Editing an antibody Fv against a DUF4377 domain-containing protein

The site on this DUF4377 domain-containing protein posed a mixed chemical problem. It was made mostly of loops, where acidic side chains lay among aromatic and aliphatic ones. A binder had to cover the nonpolar surface without leaving nearby charges and backbone groups short of partners. All structures and binding outcomes here were computed, and none came from an assay.

Target sequence: MKLKSLLVTLLFLATFSCQETNLTTVYVANKQADCVGVGPQKCLQVKFENDTEWSLFYDQIEGFTYETGFYYKLQVTKETISNPPADASNIKYTLVEVVKKSTTKIN

Starting Fv: VH: EVQLVQSGAEVKKPGASVKVSCKASGYNFTNYAIHWVRQAPGQGLEWIGGIIIKKGNAIYRRKFQGRVTMTADTSTSTVYMELSSLRSEDTAVYYCARQSVIGLKYWGQGTLVTVSS VL: DVQVTQSPSSLSASVGDRVTITCRSSQSVDNGGFAHGLSWYLHKPGKAPQLLIYEVSERASGVPDRFSGSGSGTDFTLTISSLQPEDFATYYCMQTTGGEFTFGQGTKVEIK

Modelled complex:
Amino acid sequence: MKLKSLLVTLLFLATFSCQETNLTTVYVANKQADCVGVGPQKCLQVKFENDTEWSLFYDQIEGFTYETGFYYKLQVTKETISNPPADASNIKYTLVEVVKKSTTKIN
Amino acid sequence: EVQLVQSGAEVKKPGASVKVSCKASGYNFTNYAIHWVRQAPGQGLEWIGGIIIKKGNAIYRRKFQGRVTMTADTSTSTVYMELSSLRSEDTAVYYCARQSVIGLKYWGQGTLVTVSS
Amino acid sequence: DVQVTQSPSSLSASVGDRVTITCRSSQSVDNGGFAHGLSWYLHKPGKAPQLLIYEVSERASGVPDRFSGSGSGTDFTLTISSLQPEDFATYYCMQTTGGEFTFGQGTKVEIK
Repeated sequence: MKLKSLLVTLLFLATFSCQETNLTTVYVANKQADCVGVGPQKCLQVKFENDTEWSLFYDQIEGFTYETGFYYKLQVTKETISNPPADASNIKYTLVEVVKKSTTKIN
Repeated sequence: EVQLVQSGAEVKKPGASVKVSCKASGYNFTNYAIHWVRQAPGQGLEWIGGIIIKKGNAIYRRKFQGRVTMTADTSTSTVYMELSSLRSEDTAVYYCARQSVIGLKYWGQGTLVTVSS
Repeated sequence: DVQVTQSPSSLSASVGDRVTITCRSSQSVDNGGFAHGLSWYLHKPGKAPQLLIYEVSERASGVPDRFSGSGSGTDFTLTISSLQPEDFATYYCMQTTGGEFTFGQGTKVEIK
């Protein structure tokens, strides 16, 4: 049936669609800092690959389990969220890979 | 190099509002919070509040809650602090400062706000 | 609310003197794993404040080694080992708690 063949072809084209993700390197320090987001919290100390200095990270990295005492080099994806929840960043960070985990400073 | 450049001096009457700008350059604007600190004549440094640029929310010292609003414009890399219902004791030099993990390392040049009747 | 008290409020000293300024906080600073705890700033008229010491005892980049910080718990000290002409200023300690900042009332160091 020509219609069934066309539907199968369209399904294959949809499965070949590549979603562009903004992949970036993030360094994480061996201790957190006291901070305030929605309420009192602990913030990761991070350095993005294009930054020369560490900053406080008020968000979460999905899939990342932080252990105090370790420096990390991470690969993460960044996605912009059109309608973020109230008090949330419009950027979602997701762990792709723990490239390095060390008790000594990596970067 | 990191720079914070503030708007010029302001003269206001009691009851008015003032809005001070702080334009950032030389770093990734959204990755760092901006804080505001003032010094009234003959007084010490006083923290007013800070804004988390990436989230867009701010924290204010309780004394200023309800009179201060901090906003950011990421398209111009600029933070604003607006203080309303001005009184003579609000006469001060107002500083913006960028938070780093080691504290407030980078400061604007200061903006004198004078409130006189 | 955290309260931070400096002593003295002012002092007079000569070039070459050893100067000691103390800072007491109503809330302990020693929280393992926290950054920013207790820091010291220098402020001169007409200039922005300058970070001198962070994390109690760490000198900021470009700060001369005559400046040192010490202390723990609720009691902290800034020491200037040999006062220089450029060191006449007002000094502030600052405590970071819950992402909020609390400055001490300041200590003015004047030429004798």

Numbering is sequential along each chain. Binder residues are marked VH or VL, and unmarked residues belong to the target.

In the starting model, VH V101 rested against Q45, W54, S55 and L56, while VH R98 and VH K105 formed salt bridges with E53. CDR-H1 reached F48, D51, E53 and S55, CDR-H2 covered Y58, and CDR-L1 lay along Q32 to D34. This design was the first running best, and each variant was built from and compared with the running best at that point.

With VH Y32F in CDR-H1, predicted binding was essentially unchanged. The tyrosine had packed against S55 and hydrogen-bonded to the E53 backbone, whereas phenylalanine simply lay against both residues. VH Y106 also lost contact with E53. The hydroxyl appeared dispensable, but the edit was not kept.

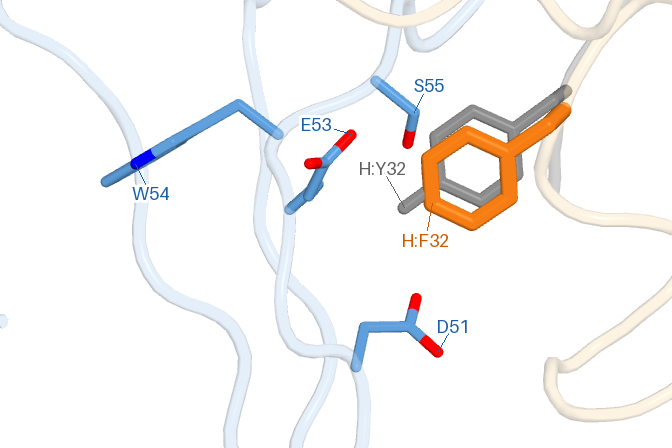
VH Y32F beside target D51, E53, W54 and S55, with the old side chain gray, the new one orange and target residues blue. Dashes in these pictures mark polar contacts in a single prediction; the discussion ignores those that don't recur across predictions.

VH I52M in CDR-H2 was predicted to bind more weakly and was dropped. Both side chains leaned on Y58, so the contacts did not explain the loss. Branched isoleucine may have fitted the ring at less cost in flexibility.

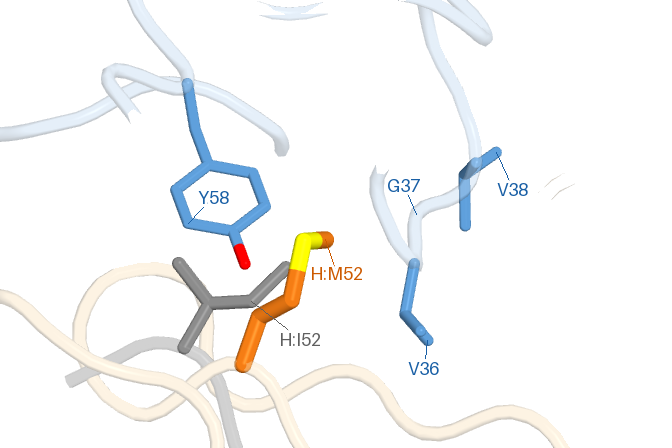
VH I52M with target V36, G37, V38 and Y58.

VH N31H in CDR-H1 was predicted to bind more tightly and became the running best. Like asparagine, histidine touched F48 and hydrogen-bonded to D51, but it also packed against D51. A backbone hydrogen bond to S55 disappeared, as did the contact of VL F34 with K42. The imidazole probably helped by adding surface while remaining a polar partner for the carboxylate.

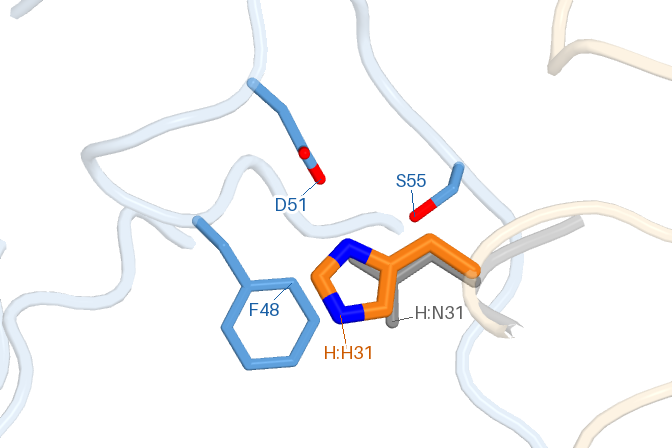
VH N31H with target F48, D51 and S55.

VL N31S in CDR-L1 left predicted binding about the same and was not retained. Neither side chain had a lasting contact with the target.

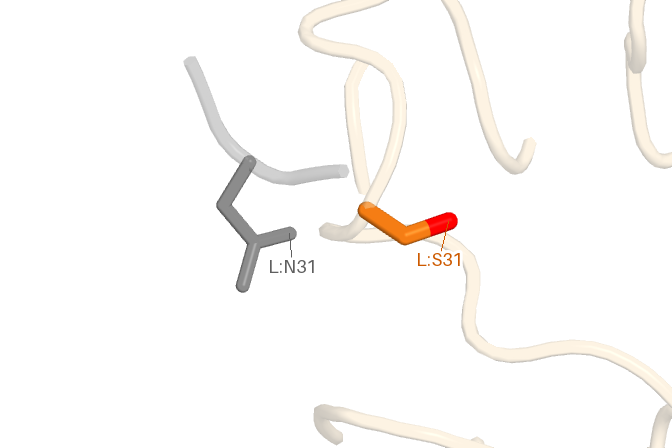
VL N31S, with the old binder overlaid on the new pose and no target residue near enough to draw.

A variant combining VH Y32S, VH R98Y and VL H36F was predicted to bind far more weakly and was discarded. VH S32 only grazed Y58, having lost the tyrosine's hold on E53 and S55. VH Y98 traded the E53 salt bridge for a faint contact with S55. VL H36 had rested on A33, but its replacement merely brushed D34 and L56. The pose shifted, VH H31 exchanged D51 for F57 and Y93, and VH K55 lost its salt bridge to D59. Losing partners for the acidic residues was a plausible cause, though no single edit could be blamed.

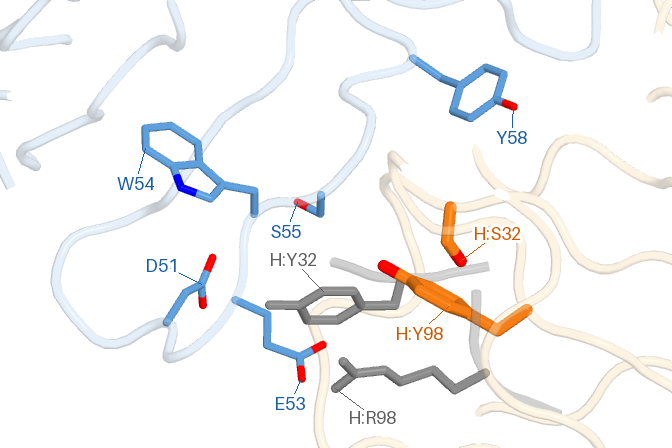
VH Y32S and VH R98Y with target D51, E53, W54, S55 and Y58.

VL G99M in CDR-L3 was predicted to bind more weakly, so glycine stayed. Glycine had only just reached V36, and methionine did no more than skim V36 and Y58. New hydrogen bonds appeared from VH to E53, W54 and S55, leaving the decline unexplained by contacts.

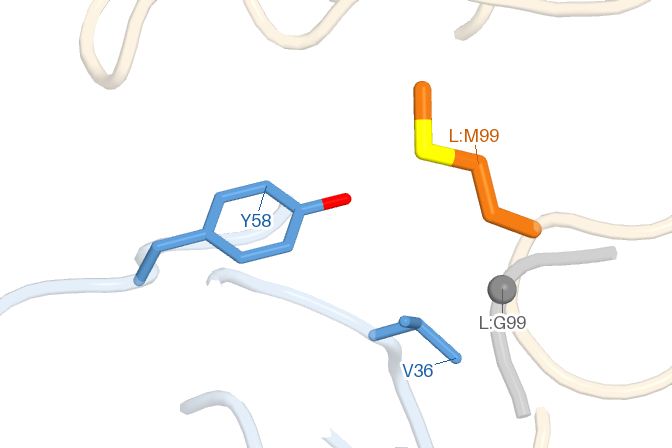
VL G99M with target V36 and Y58.

VL G99Y was also predicted to bind more weakly than the running best. Tyrosine turned the marginal contact into packing against V36 and P40. That this did not pay suggested that the loop needed glycine's small size or backbone freedom.

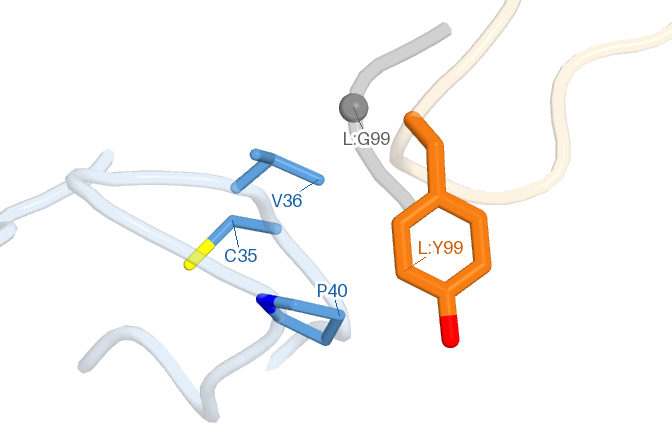
VL G99Y with target C35, V36 and P40.

With VH H31F, the Fv was predicted to bind far more weakly, and histidine was retained. Phenylalanine still lay against F48 and D51 but could not hydrogen-bond to the carboxylate. VH Y32 and VH Y106 also lost their hydrogen bonds to E53, and new packing elsewhere did not compensate. Since those E53 bonds had vanished without penalty in VH Y32F, covering D51 with a nonpolar ring was the likelier cause.

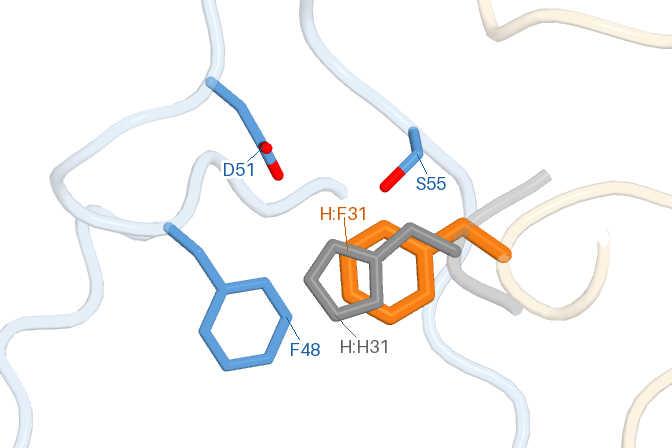
VH H31F with target F48, D51 and S55.

VL G32Y in CDR-L1 made no appreciable difference to predicted binding and was left behind. Glycine had lightly touched target K31 and Q32, and the much larger tyrosine found no stable partner.

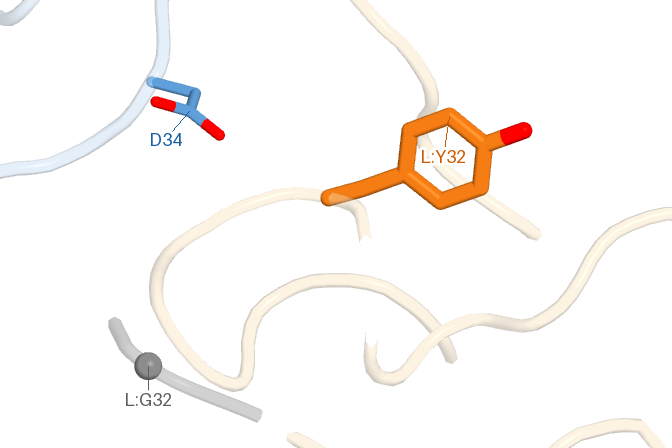
VL G32Y near target D34, with the old binder overlaid on the new pose.

VL G99L was predicted to bind more weakly and was set aside. Leucine packed against V36, which glycine had only grazed, and VH gained contacts with E53 and W54. Flexible, aromatic and branched replacements had now all fared worse, strengthening the inference that bulk did not suit this position.

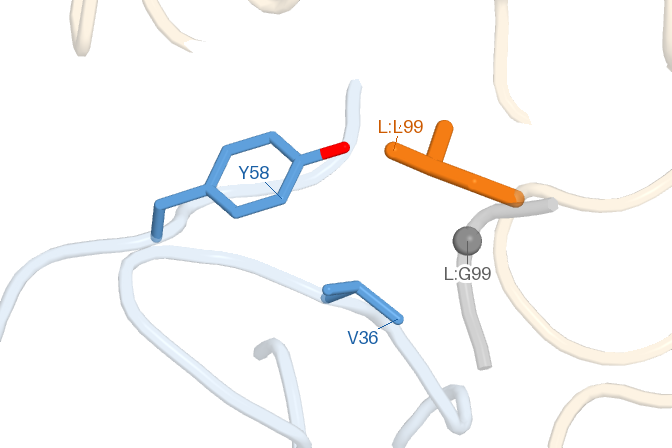
VL G99L with target V36 and Y58.

The VL T96L variant, edited in CDR-L3, was predicted to bind more tightly and became the running best, with VH N31H carried along. Neither threonine nor leucine steadily touched the target. In CDR-L1, however, VL F34 gained packing against Q32 and K42, and VL A35 formed a backbone-to-backbone hydrogen bond with Q32. Leucine may have acted indirectly by settling that neighboring loop.

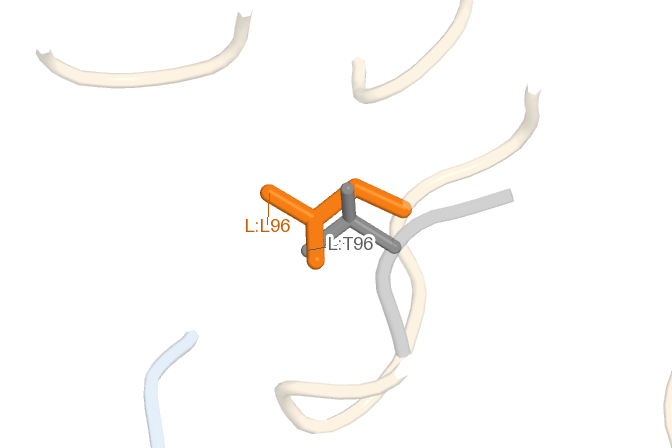
VL T96L, with no target residue near enough to draw.

Together, VL N31S, VL G33D and VL T97Y gave a variant predicted to bind more weakly, and none was kept. VL positions 31 and 97 had no steady target contact before or after. VL G33 had skimmed K31, Q32 and T68, whereas aspartate settled against T68, and VL E55 lost its salt bridge to K31. VL N31S had been neutral alone, so suspicion fell on the other edits without separating them.

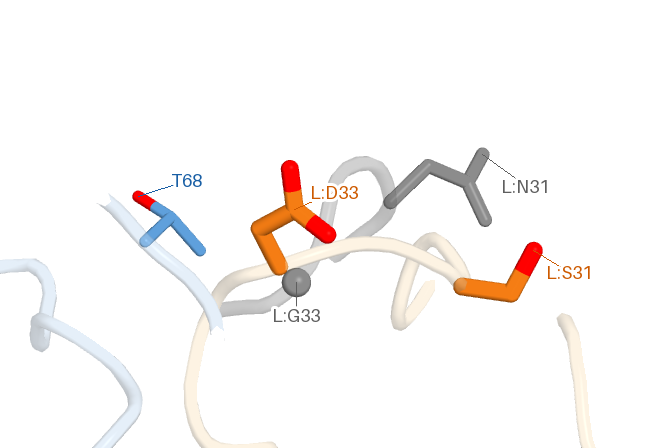
VL G33D and VL N31S with target T68.

Predicted binding held level with VH K54S in CDR-H2, and the running best stood. Lysine had hydrogen-bonded to Y93, while serine only brushed Y58. The lysine's bond apparently contributed little.

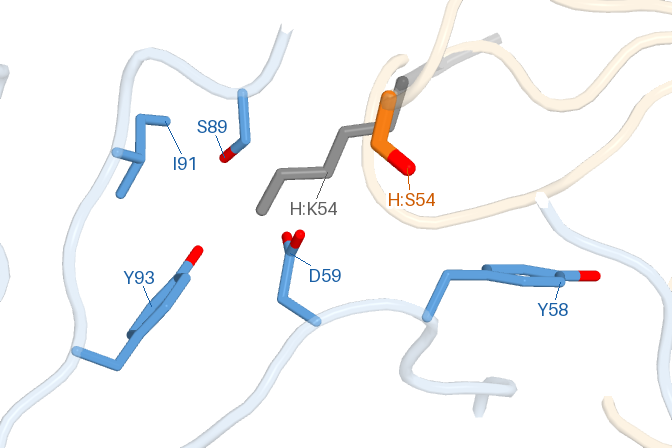
VH K54S with target Y58, D59, S89, I91 and Y93.

VH Y32A was predicted to bind far more weakly and was rejected. Alanine kept neither the hydrogen bond to the E53 backbone nor the packing against S55, and VH H31 stopped packing against D51. New VH contacts with V36, G37 and Y58 did not make up for this. Set beside the neutral phenylalanine edit, the result pointed to the ring as the valuable part of the tyrosine.

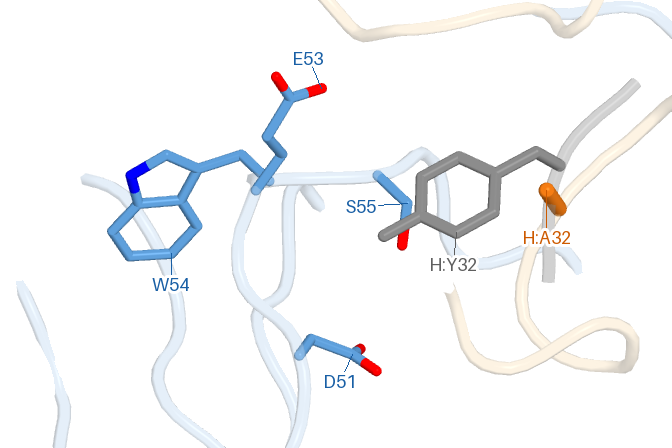
VH Y32A with target D51, E53, W54 and S55.

Carrying VH Y32F, VH V101T and VL A35I, the Fv was predicted to bind more weakly, so these edits were dropped. VH F32 again replaced the E53 hydrogen bond with packing. VH T101 kept valine's contacts with Q45, W54, S55 and L56, while VL I35 lost alanine's backbone bond to Q32 and scarcely reached L56. Either that lost bond or a hydroxyl in a partly nonpolar patch could have been responsible.

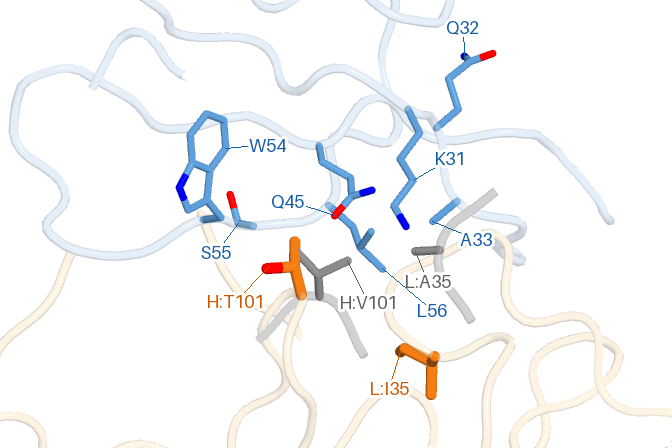
VH V101T and VL A35I with target residues including Q32, Q45, W54, S55 and L56.

VH S100R in CDR-H3 was predicted to bind about as tightly as the running best and was not adopted. Serine had glanced off E53 and W54. Arginine only brushed W54 and formed no salt bridge, so its charge seemed to go unused.

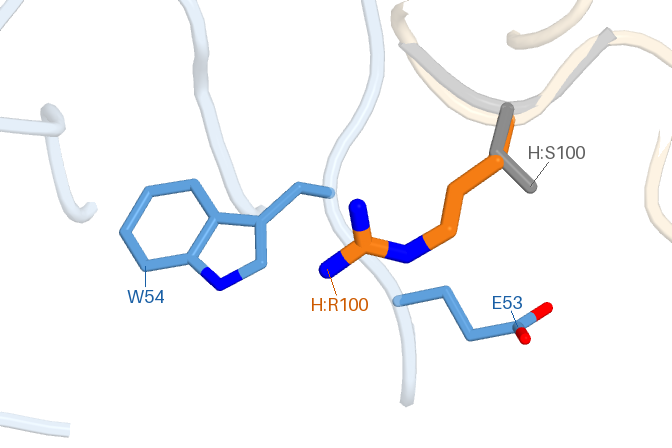
VH S100R with target E53 and W54.

The combination of VH Q99E, VL A35R and VL G37N was predicted to bind more tightly and became the running best. VH Q99 had hardly touched L56, whereas glutamate packed against L56 and Y58 and hydrogen-bonded to Y58. VL R35 lay against K31 in place of alanine's backbone bond to Q32, and VL N37 just reached D34, where glycine had made no steady contact. Elsewhere, VH gained packing against target V36, G37 and S89. A carboxylate is a good acceptor for a tyrosine hydroxyl, but no variant isolated that contribution.

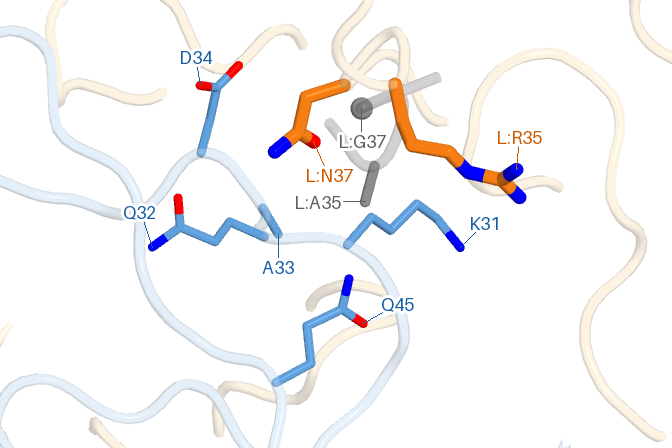
VL A35R and VL G37N with target K31, Q32, A33, D34 and Q45.

That variant was the overall best, carrying VH N31H, VH Q99E, VL A35R, VL G37N and VL T96L. It was predicted to bind far more tightly than the starting Fv, with a confidently modelled interface. In that model, VL L96 packed against D34 and C35, and the VL G99 backbone hydrogen-bonded to that of target G37.

Final Fv: VH: EVQLVQSGAEVKKPGASVKVSCKASGYNFTHYAIHWVRQAPGQGLEWIGGIIIKKGNAIYRRKFQGRVTMTADTSTSTVYMELSSLRSEDTAVYYCARESVIGLKYWGQGTLVTVSS VL: DVQVTQSPSSLSASVGDRVTITCRSSQSVDNGGFRHNLSWYLHKPGKAPQLLIYEVSERASGVPDRFSGSGSGTDFTLTISSLQPEDFATYYCMQLTGGEFTFGQGTKVEIK

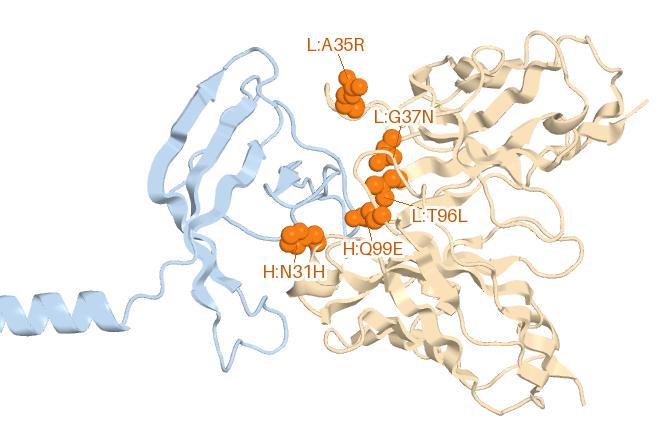
The final complex, with the target pale blue, the binder pale orange and side chains that differ from the start shown as orange spheres.

For this target, the predictions favored rings and polar partners along the stretch from D51 to Y58. VH 31 did best with histidine, which both packed against and hydrogen-bonded to D51, and VH 32 needed an aromatic ring. Isoleucine was preferred to methionine at VH 52, against Y58. The best model also set VH R98 against E53, VH E99 against Y58 and VH V101 against W54 and L56, although those positions were only edited in combinations. Facing the loop from D34 to G37, the predictions favored leucine at VL 96 and glycine at VL 99. They argued against a purely nonpolar ring at VH 31, a small side chain at VH 32, and bulk at VL 99, even where that bulk added contacts.